# Designing a nanobody against a DUF6878 protein

The target is a DUF6878 domain-containing protein from Sphingomonadaceae.

Target sequence: MSDTATAAPPAAGSAFDACKQAFFPILAAHGIARVTIGYNGEGDEGQVNDVAAFDDAGDQVDLPAVDCERHQLGFDGTIASDVTDLASALDSFATEALCALYMGWEDNAGSCGELEILTAPRTVTLTHNWRIETFDTTVSEL

Starting nanobody binder, numbered sequentially along the chain: DVQLQESGGGLVQAGGSLRLSCAASGSIDGIHEMGWWRQAPGKEREFVARIGYAGKTELADSVKGRFTISIDSAENTLALQMNRLKPEDTAVYYCFAFRHRRYWGQGTQVTVSS

Every structure and binding effect described here is computed, and none is measured.

## 1. Position 52

What happens if the binder changes G to K at position 52, in its CDR2 loop?

Result: The variant comes out far behind the starting design in the prediction. G52 lightly touches target F75 and M103, and with lysine the binder has no reliable placement. A long, charged side chain probably fits poorly beside these nonpolar residues. The starting design remains the current lead.

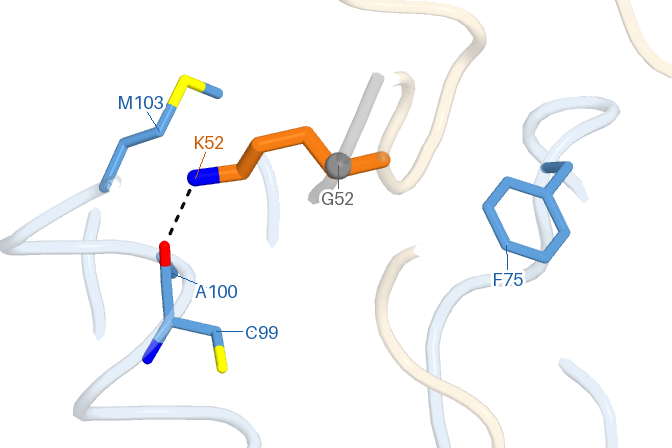
G to K at position 52, with the old side chain gray, the new one orange, and target F75, C99, A100 and M103 blue. Each close-up shows one of several predicted models, with close polar atoms joined by dashes; the text goes by what most predictions agree on, which may be fewer bonds.

## 2. Position 98

How does CDR3 respond to F to E at position 98?

Result: The prediction puts this variant far behind, so F98 stays. Its ring rests against target T95, C99 and W105, whereas glutamate yields no convincing complex. The likely cost is trading hydrophobic packing for a charge that prefers water.

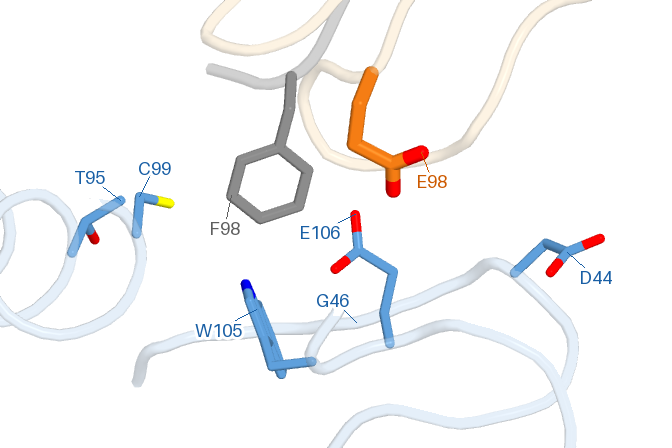
F to E at position 98, with target T95, C99, W105 and E106.

## 3. Position 31

What does I to L at position 31 do in CDR1?

Result: It comes out ahead in the prediction and becomes the current lead. Either residue lies against target F75 and hydrogen-bonds through its backbone to target Q72. Elsewhere, binder G55 gains a backbone-to-backbone hydrogen bond with target F75, so leucine's different branching may let the neighboring loop settle differently.

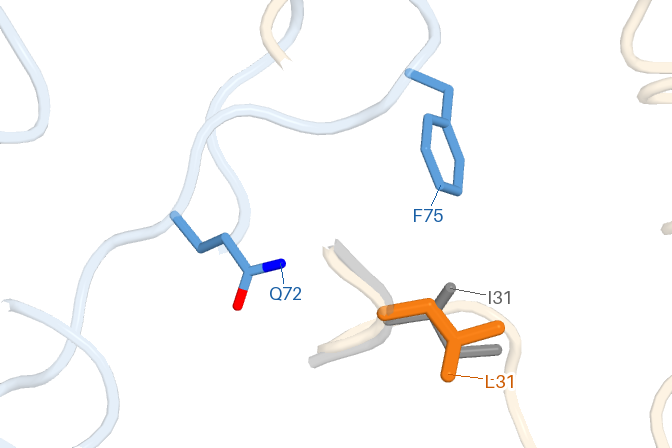
I to L at position 31, with target Q72 and F75.

## 4. Positions 55 and 101

What follows from G to E at position 55 in CDR2, together with R to G at position 101 in CDR3?

Result: The pair falls far behind in the prediction and is dropped. In the current lead, binder G55 bonds to the backbone of target F75, and binder R101 grazes target G46. The variant cannot be placed with confidence, and either change could be responsible.

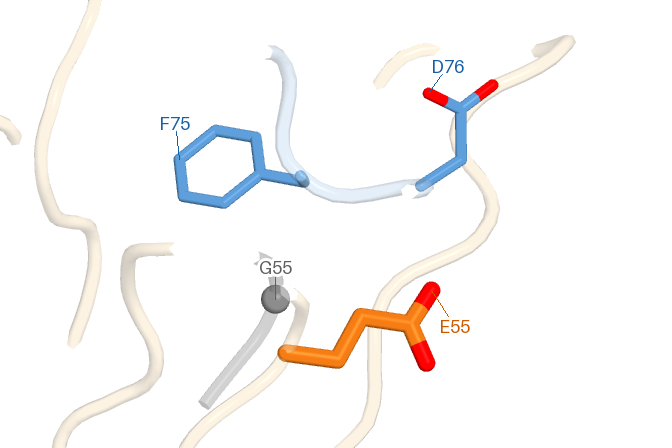
G to E at position 55, with target F75 and D76.

## 5. Position 102

Where does R to H at position 102, in CDR3, leave the design?

Result: Ahead in the prediction, and H102 joins the current lead. Arginine forms salt bridges with target E106 and D107 and a hydrogen bond to the backbone of target D44. Histidine instead sits against target E45 and E106, hydrogen-bonding to E106 and the target's G46 backbone.

Meanwhile, binder R50 gains a salt bridge to target E106, and binder W104 meets target E45. The compact polar ring may suit this acidic patch by supplying hydrogen bonds while another residue supplies the charge.

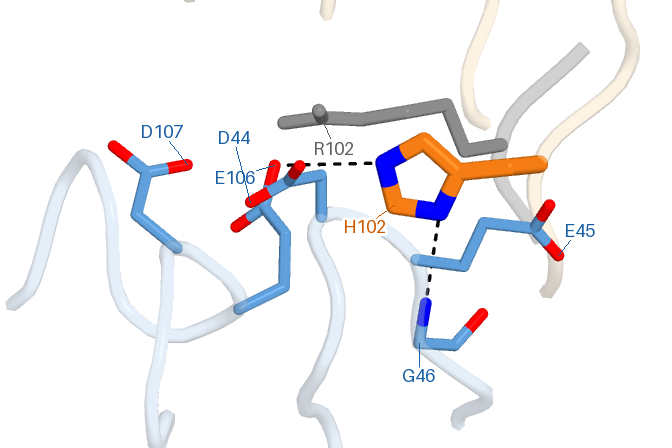
R to H at position 102, with target D44, E45, G46, E106 and D107.

## 6. Position 52

How does G to T at position 52 fare in CDR2?

Result: This variant comes out behind in the prediction and is set aside. Threonine turns glycine's faint contact with target M103 into packing, and binder E58 also reaches that methionine. However, binder H32 loses its packing with target Q72, and binder H100 loses a backbone hydrogen bond with target V48. In this setting, those losses may outweigh the local gain.

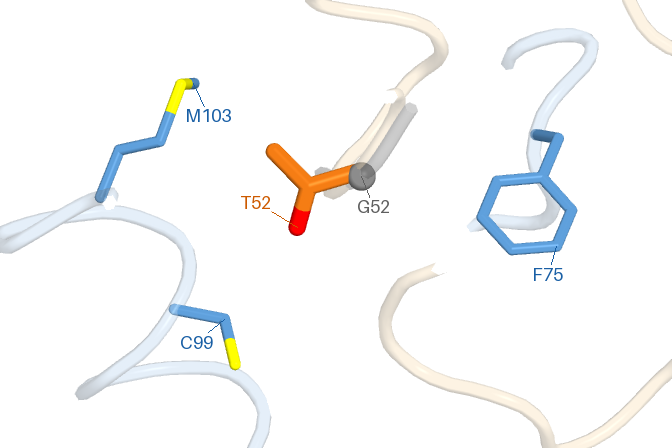
G to T at position 52, with target F75, C99 and M103.

## 7. Position 29

What is the effect of D to N at position 29, in CDR1?

Result: The prediction has the two designs about level, so the current lead is unchanged. Aspartate only brushes target Q72, while asparagine makes a backbone hydrogen bond to it. Removing the charge and adding that bond bring no clear advantage here.

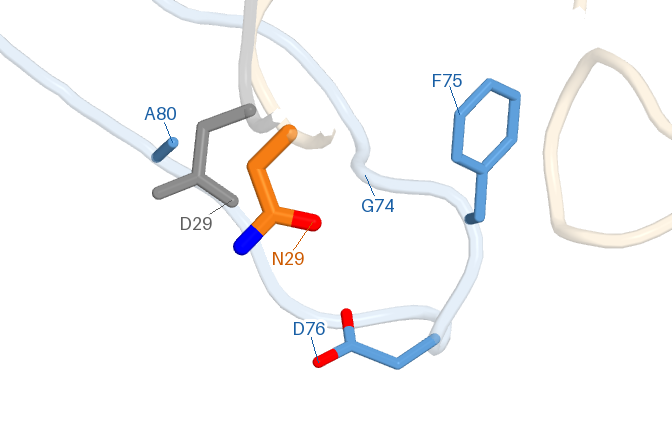
D to N at position 29, with target G74, F75, D76 and A80.

## 8. Position 54

What about A to D at position 54, in CDR2?

Result: It lands far behind in the prediction and is not kept. Alanine sits at the edge of target L73, G74 and F75, and aspartate leaves no dependable model of the complex. With the loops as they stand, a charge may be hard to accommodate near that nonpolar stretch.

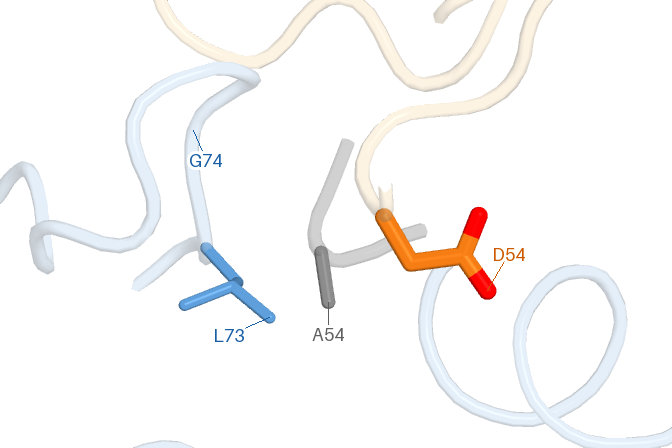
A to D at position 54, with target L73 and G74.

## 9. Positions 29, 32 and 33

What if CDR1 takes D to N at position 29, H to N at position 32 and E to V at position 33?

Result: Together they come out ahead in the prediction, and all three enter the current lead. Position 29 still only skims target Q72. Binder N32 keeps histidine's contacts with target T95 and C99 and its hydrogen bond to target E96, but gives up target Q72. Binder V33 nestles against target C99, replacing a glutamate that sits near the like charge of target E106.

Elsewhere, binder A54 gains packing with target L73, binder L31 loosens from target F75, and binder R99 nears the positive target R70. Exchanging repulsion for nonpolar contact at position 33 is a plausible benefit, but no variant isolates it.

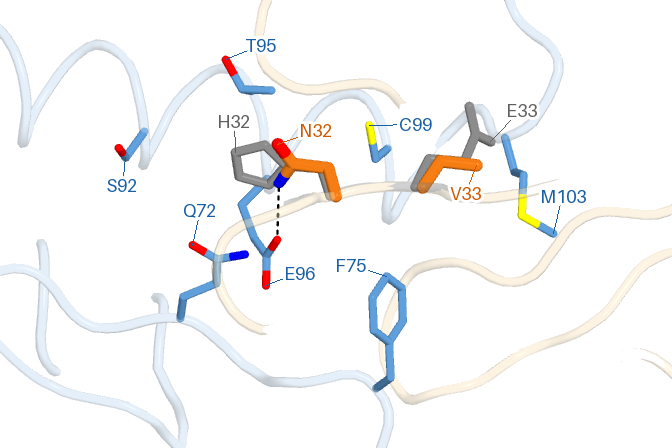
H to N at position 32 and E to V at position 33, with target Q72, T95, E96 and C99.

## 10. Positions 31, 55 and 56

How do L to R at position 31, G to Q at position 55 and K to Q at position 56 combine across CDR1 and CDR2?

Result: The variant finishes far behind in the prediction, and none of its changes is kept. Binder R31 leans on target F75, which leucine now hardly reaches. Q55 hydrogen-bonds to the target's F75 backbone, replacing glycine's backbone-to-backbone bond. Q56, like lysine, grazes target M103, and also skims target A5 to A8.

Binder N29 and W104 gain hydrogen bonds, but binder Y53 and A54 lose packing with target F16 and L73, respectively. These mixed shifts do not explain so large a drop.

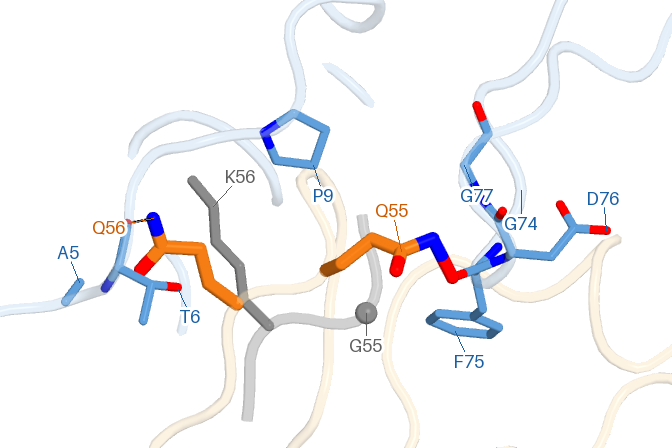
G to Q at position 55 and K to Q at position 56, with target A5, T6, G74, F75 and D76.

## 11. Position 52

What does G to T at position 52 do alongside the revised CDR1?

Result: It comes out roughly even in the prediction, and the current lead keeps glycine. Threonine again firms up the contact with target M103. Binder N29 now meets target G74 and hydrogen-bonds to the backbones of target F75 and D76. Against that, packing is lost between binder N32, Y53 and A54 and target T95, F16 and L73, respectively. Gains and losses appear to cancel.

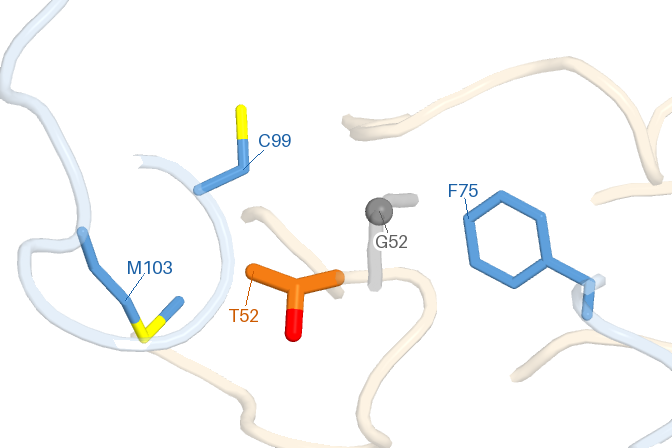
G to T at position 52, with target F75, C99 and M103.

## 12. Position 53

What comes of Y to F at position 53, which removes a hydroxyl group from CDR2?

Result: Phenylalanine comes out behind in the prediction, so tyrosine stays. Both rings contact target F16, L73, E96 and A100. Phenylalanine adds target A12, and binder F98 picks up target V48. The contacts do not account for the setback, though the hydroxyl may suit a partly polar site.

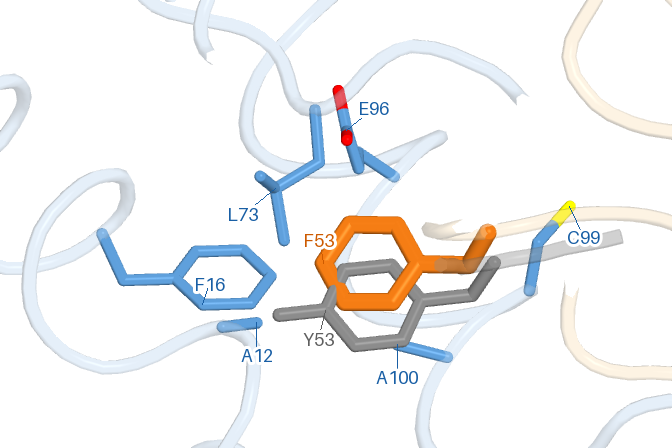
Y to F at position 53, with target A12, F16, L73, E96 and A100.

## 13. Positions 52 and 54

What happens when G to T at position 52 accompanies A to D at position 54?

Result: The pair comes out ahead in the prediction and is carried into the current lead. Binder T52 presses against target M103, while D54 trades alanine's packing on target L73 for light contact with target A12, L73 and A100. Binder N29 again engages target G74, F75 and D76. Binder N32 and Y53 lose target T95 and F16, respectively, and binder G55 loses its bond to target F75.

Threonine alone is level on this same background, so aspartate seems to help in its company, although the contacts do not show how. Aspartate's earlier setback comes with G52 and a different CDR1, a reminder that a change's effect can depend on its neighbors.

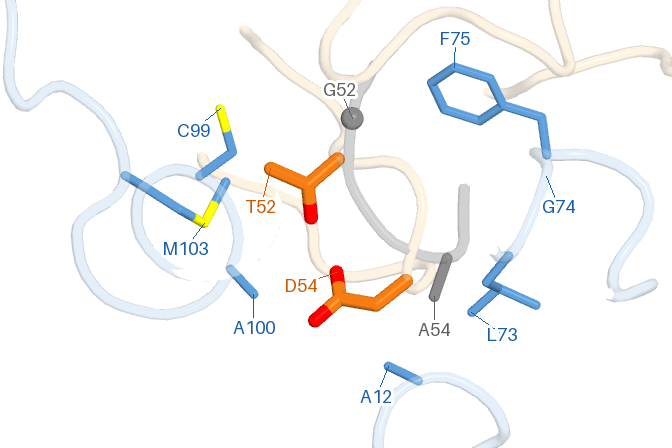
G to T at position 52 and A to D at position 54, with target A12, L73, F75, A100 and M103.

## 14. Positions 50, 56 and 98

How does the binder fare with R to N at position 50 and K to Q at position 56 in CDR2, plus F to M at position 98 in CDR3?

Result: It drops far behind in the prediction, and the current lead stands. Binder R50 contacts target M103 and forms salt bridges with target E106 and D107. Binder K56 only brushes target A100 and M103, while binder F98 covers target T95, C99 and W105. The variant has no trustworthy bound arrangement. Losing the salt bridges or the aromatic ring could explain this, but the effects cannot be separated.

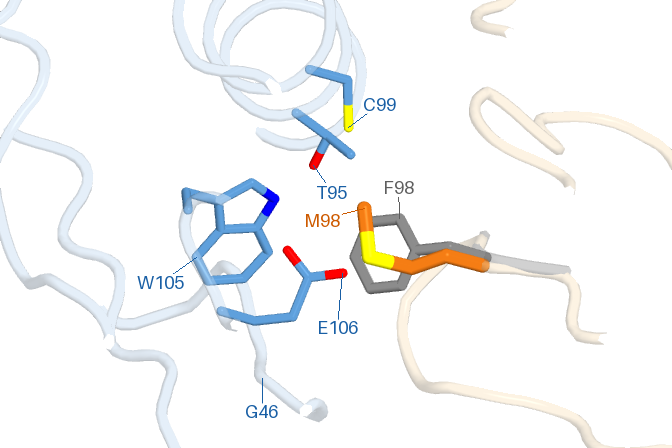
F to M at position 98, laid onto the earlier design's pose, with target T95, C99 and W105.

## 15. Positions 53 and 57

What do Y to G at position 53 and T to S at position 57 do in CDR2?

Result: The prediction leaves them far behind, and both are discarded. Tyrosine lies against target L73, E96 and A100 and hydrogen-bonds to the E96 backbone, whereas glycine scarcely reaches target L73, G74 and F75. Position 57 grazes target M103 either way. Binder N32 gains a hydrogen bond to target E96 and binder W104 packs against target E45, but the missing ring probably matters more.

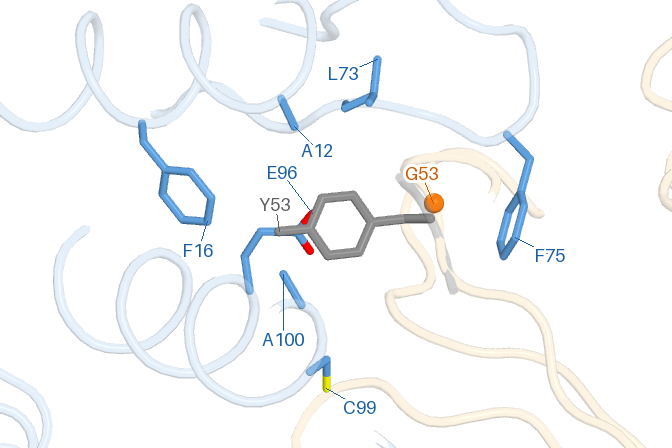
Y to G at position 53, with target L73, F75, E96 and A100.

## 16. Positions 28 and 52

What about I to M at position 28 in CDR1, with T to I at position 52 in CDR2?

Result: This variant comes out far behind in the prediction and goes no further. M28 loosens isoleucine's contact with target F75, while I52 meets target M103 as threonine does. Binder N29 loses its packing with target G74 and its bonds to the target's F75 and D76 backbones. New contacts from binder L31, N32 and D54 apparently do not compensate, and neither change can be blamed alone.

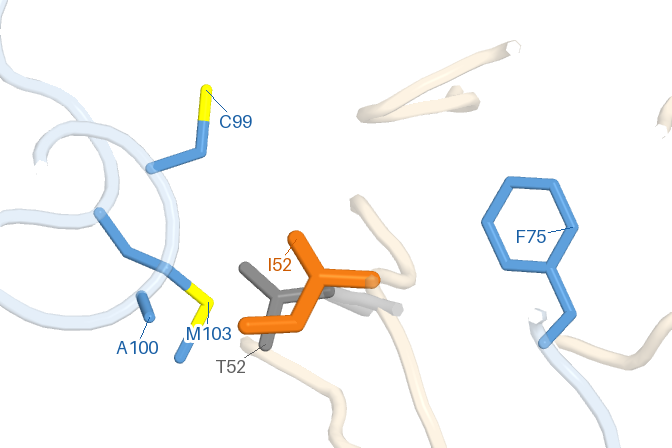
T to I at position 52, with target F75, C99, A100 and M103.

## 17. Positions 32, 54 and 99

What follows from one change in each CDR: N to D at position 32, D to N at position 54 and R to M at position 99?

Result: The combination ends up behind in the prediction and is not adopted. D32 still contacts target C99 but puts a negative charge near target E96. Position 54 stays lightly in touch with target L73 and A100. M99 removes arginine's like-charge encounter with target R70 but finds no lasting partner, and binder W37 loses target D107. Relieving one repulsion while creating another may contribute to the outcome.

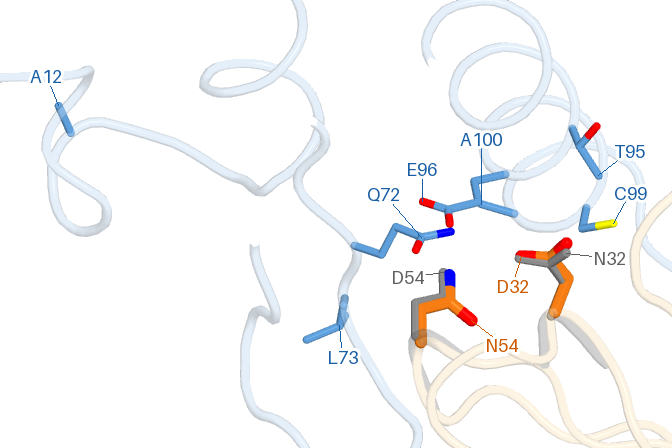
N to D at position 32 and D to N at position 54, with target L73, E96, C99 and A100.

## 18. Position 29

How does CDR1 respond to N to L at position 29?

Result: Leucine comes out far behind in the prediction, so N29 stays. Asparagine fits against target G74 and D76, hydrogen-bonding to D76 and to the target backbone at F75 and D76. Leucine gives no credible placement. It is similar in size, but its side chain cannot form hydrogen bonds, which is the likely problem.

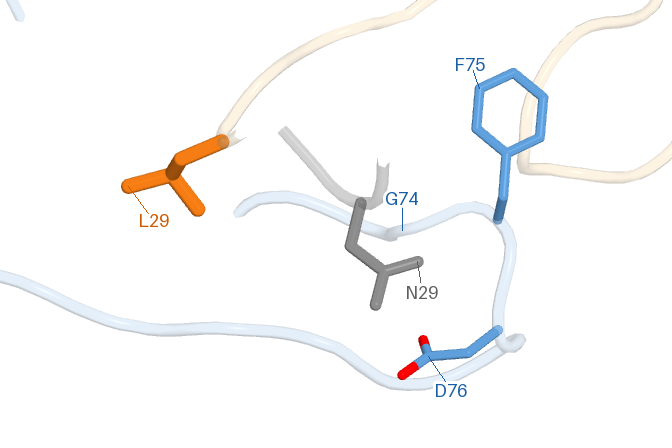
N to L at position 29, laid onto the earlier design's pose, with target G74, F75 and D76.

## What this target wants from a binder

The best design overall is variant 13: DVQLQESGGGLVQAGGSLRLSCAASGSINGLNVMGWWRQAPGKEREFVARITYDGKTELADSVKGRFTISIDSAENTLALQMNRLKPEDTAVYYCFAFRHRHYWGQGTQVTVSS

It carries N29, L31, N32, V33, T52, D54 and H102 in place of the starting residues. It comes out far ahead of the start in the prediction, with moderate confidence in its modelled interface.

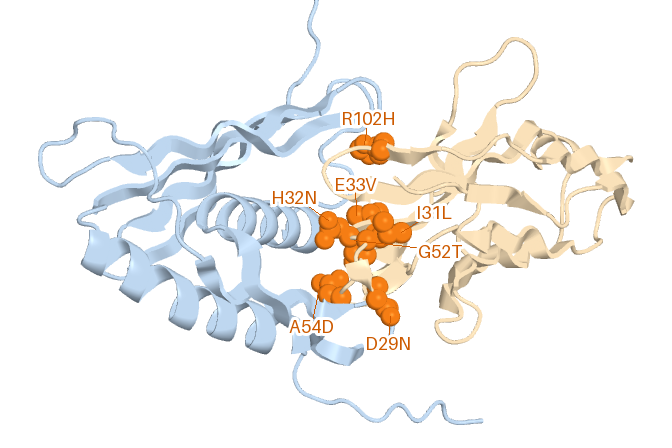
The final complex, with the target pale blue, the binder pale orange and side chains that differ from the start as orange spheres.

The predictions favor aromatic rings against the target's helices: binder F98 on target T95, C99 and nearby W105, and binder Y53, hydroxyl included, on target E96, A100 and nearby L73. Nonpolar binder residues I28, M34, I51 and I71 gather around target F75, while the compact N32 and V33 meet target C99.

At the target's acidic patch, they favor positive charges and hydrogen-bond donors. Binder R45 pairs with target D44, binder R50 with target E106 and D107, and binder H102 and W104 bond to target E106 and E45, respectively. Along target G74 to D76, they favor a small polar side chain such as binder N29. Binder T52 and D54 are favored as a pair, alongside the revised CDR1.

The predictions disfavor lysine at binder position 52, glutamate at 98, leucine at 29 and replacing Y53. Less directly, combined changes argue against removing R50 or placing acids at binder positions 32 and 33, near target E96 and E106.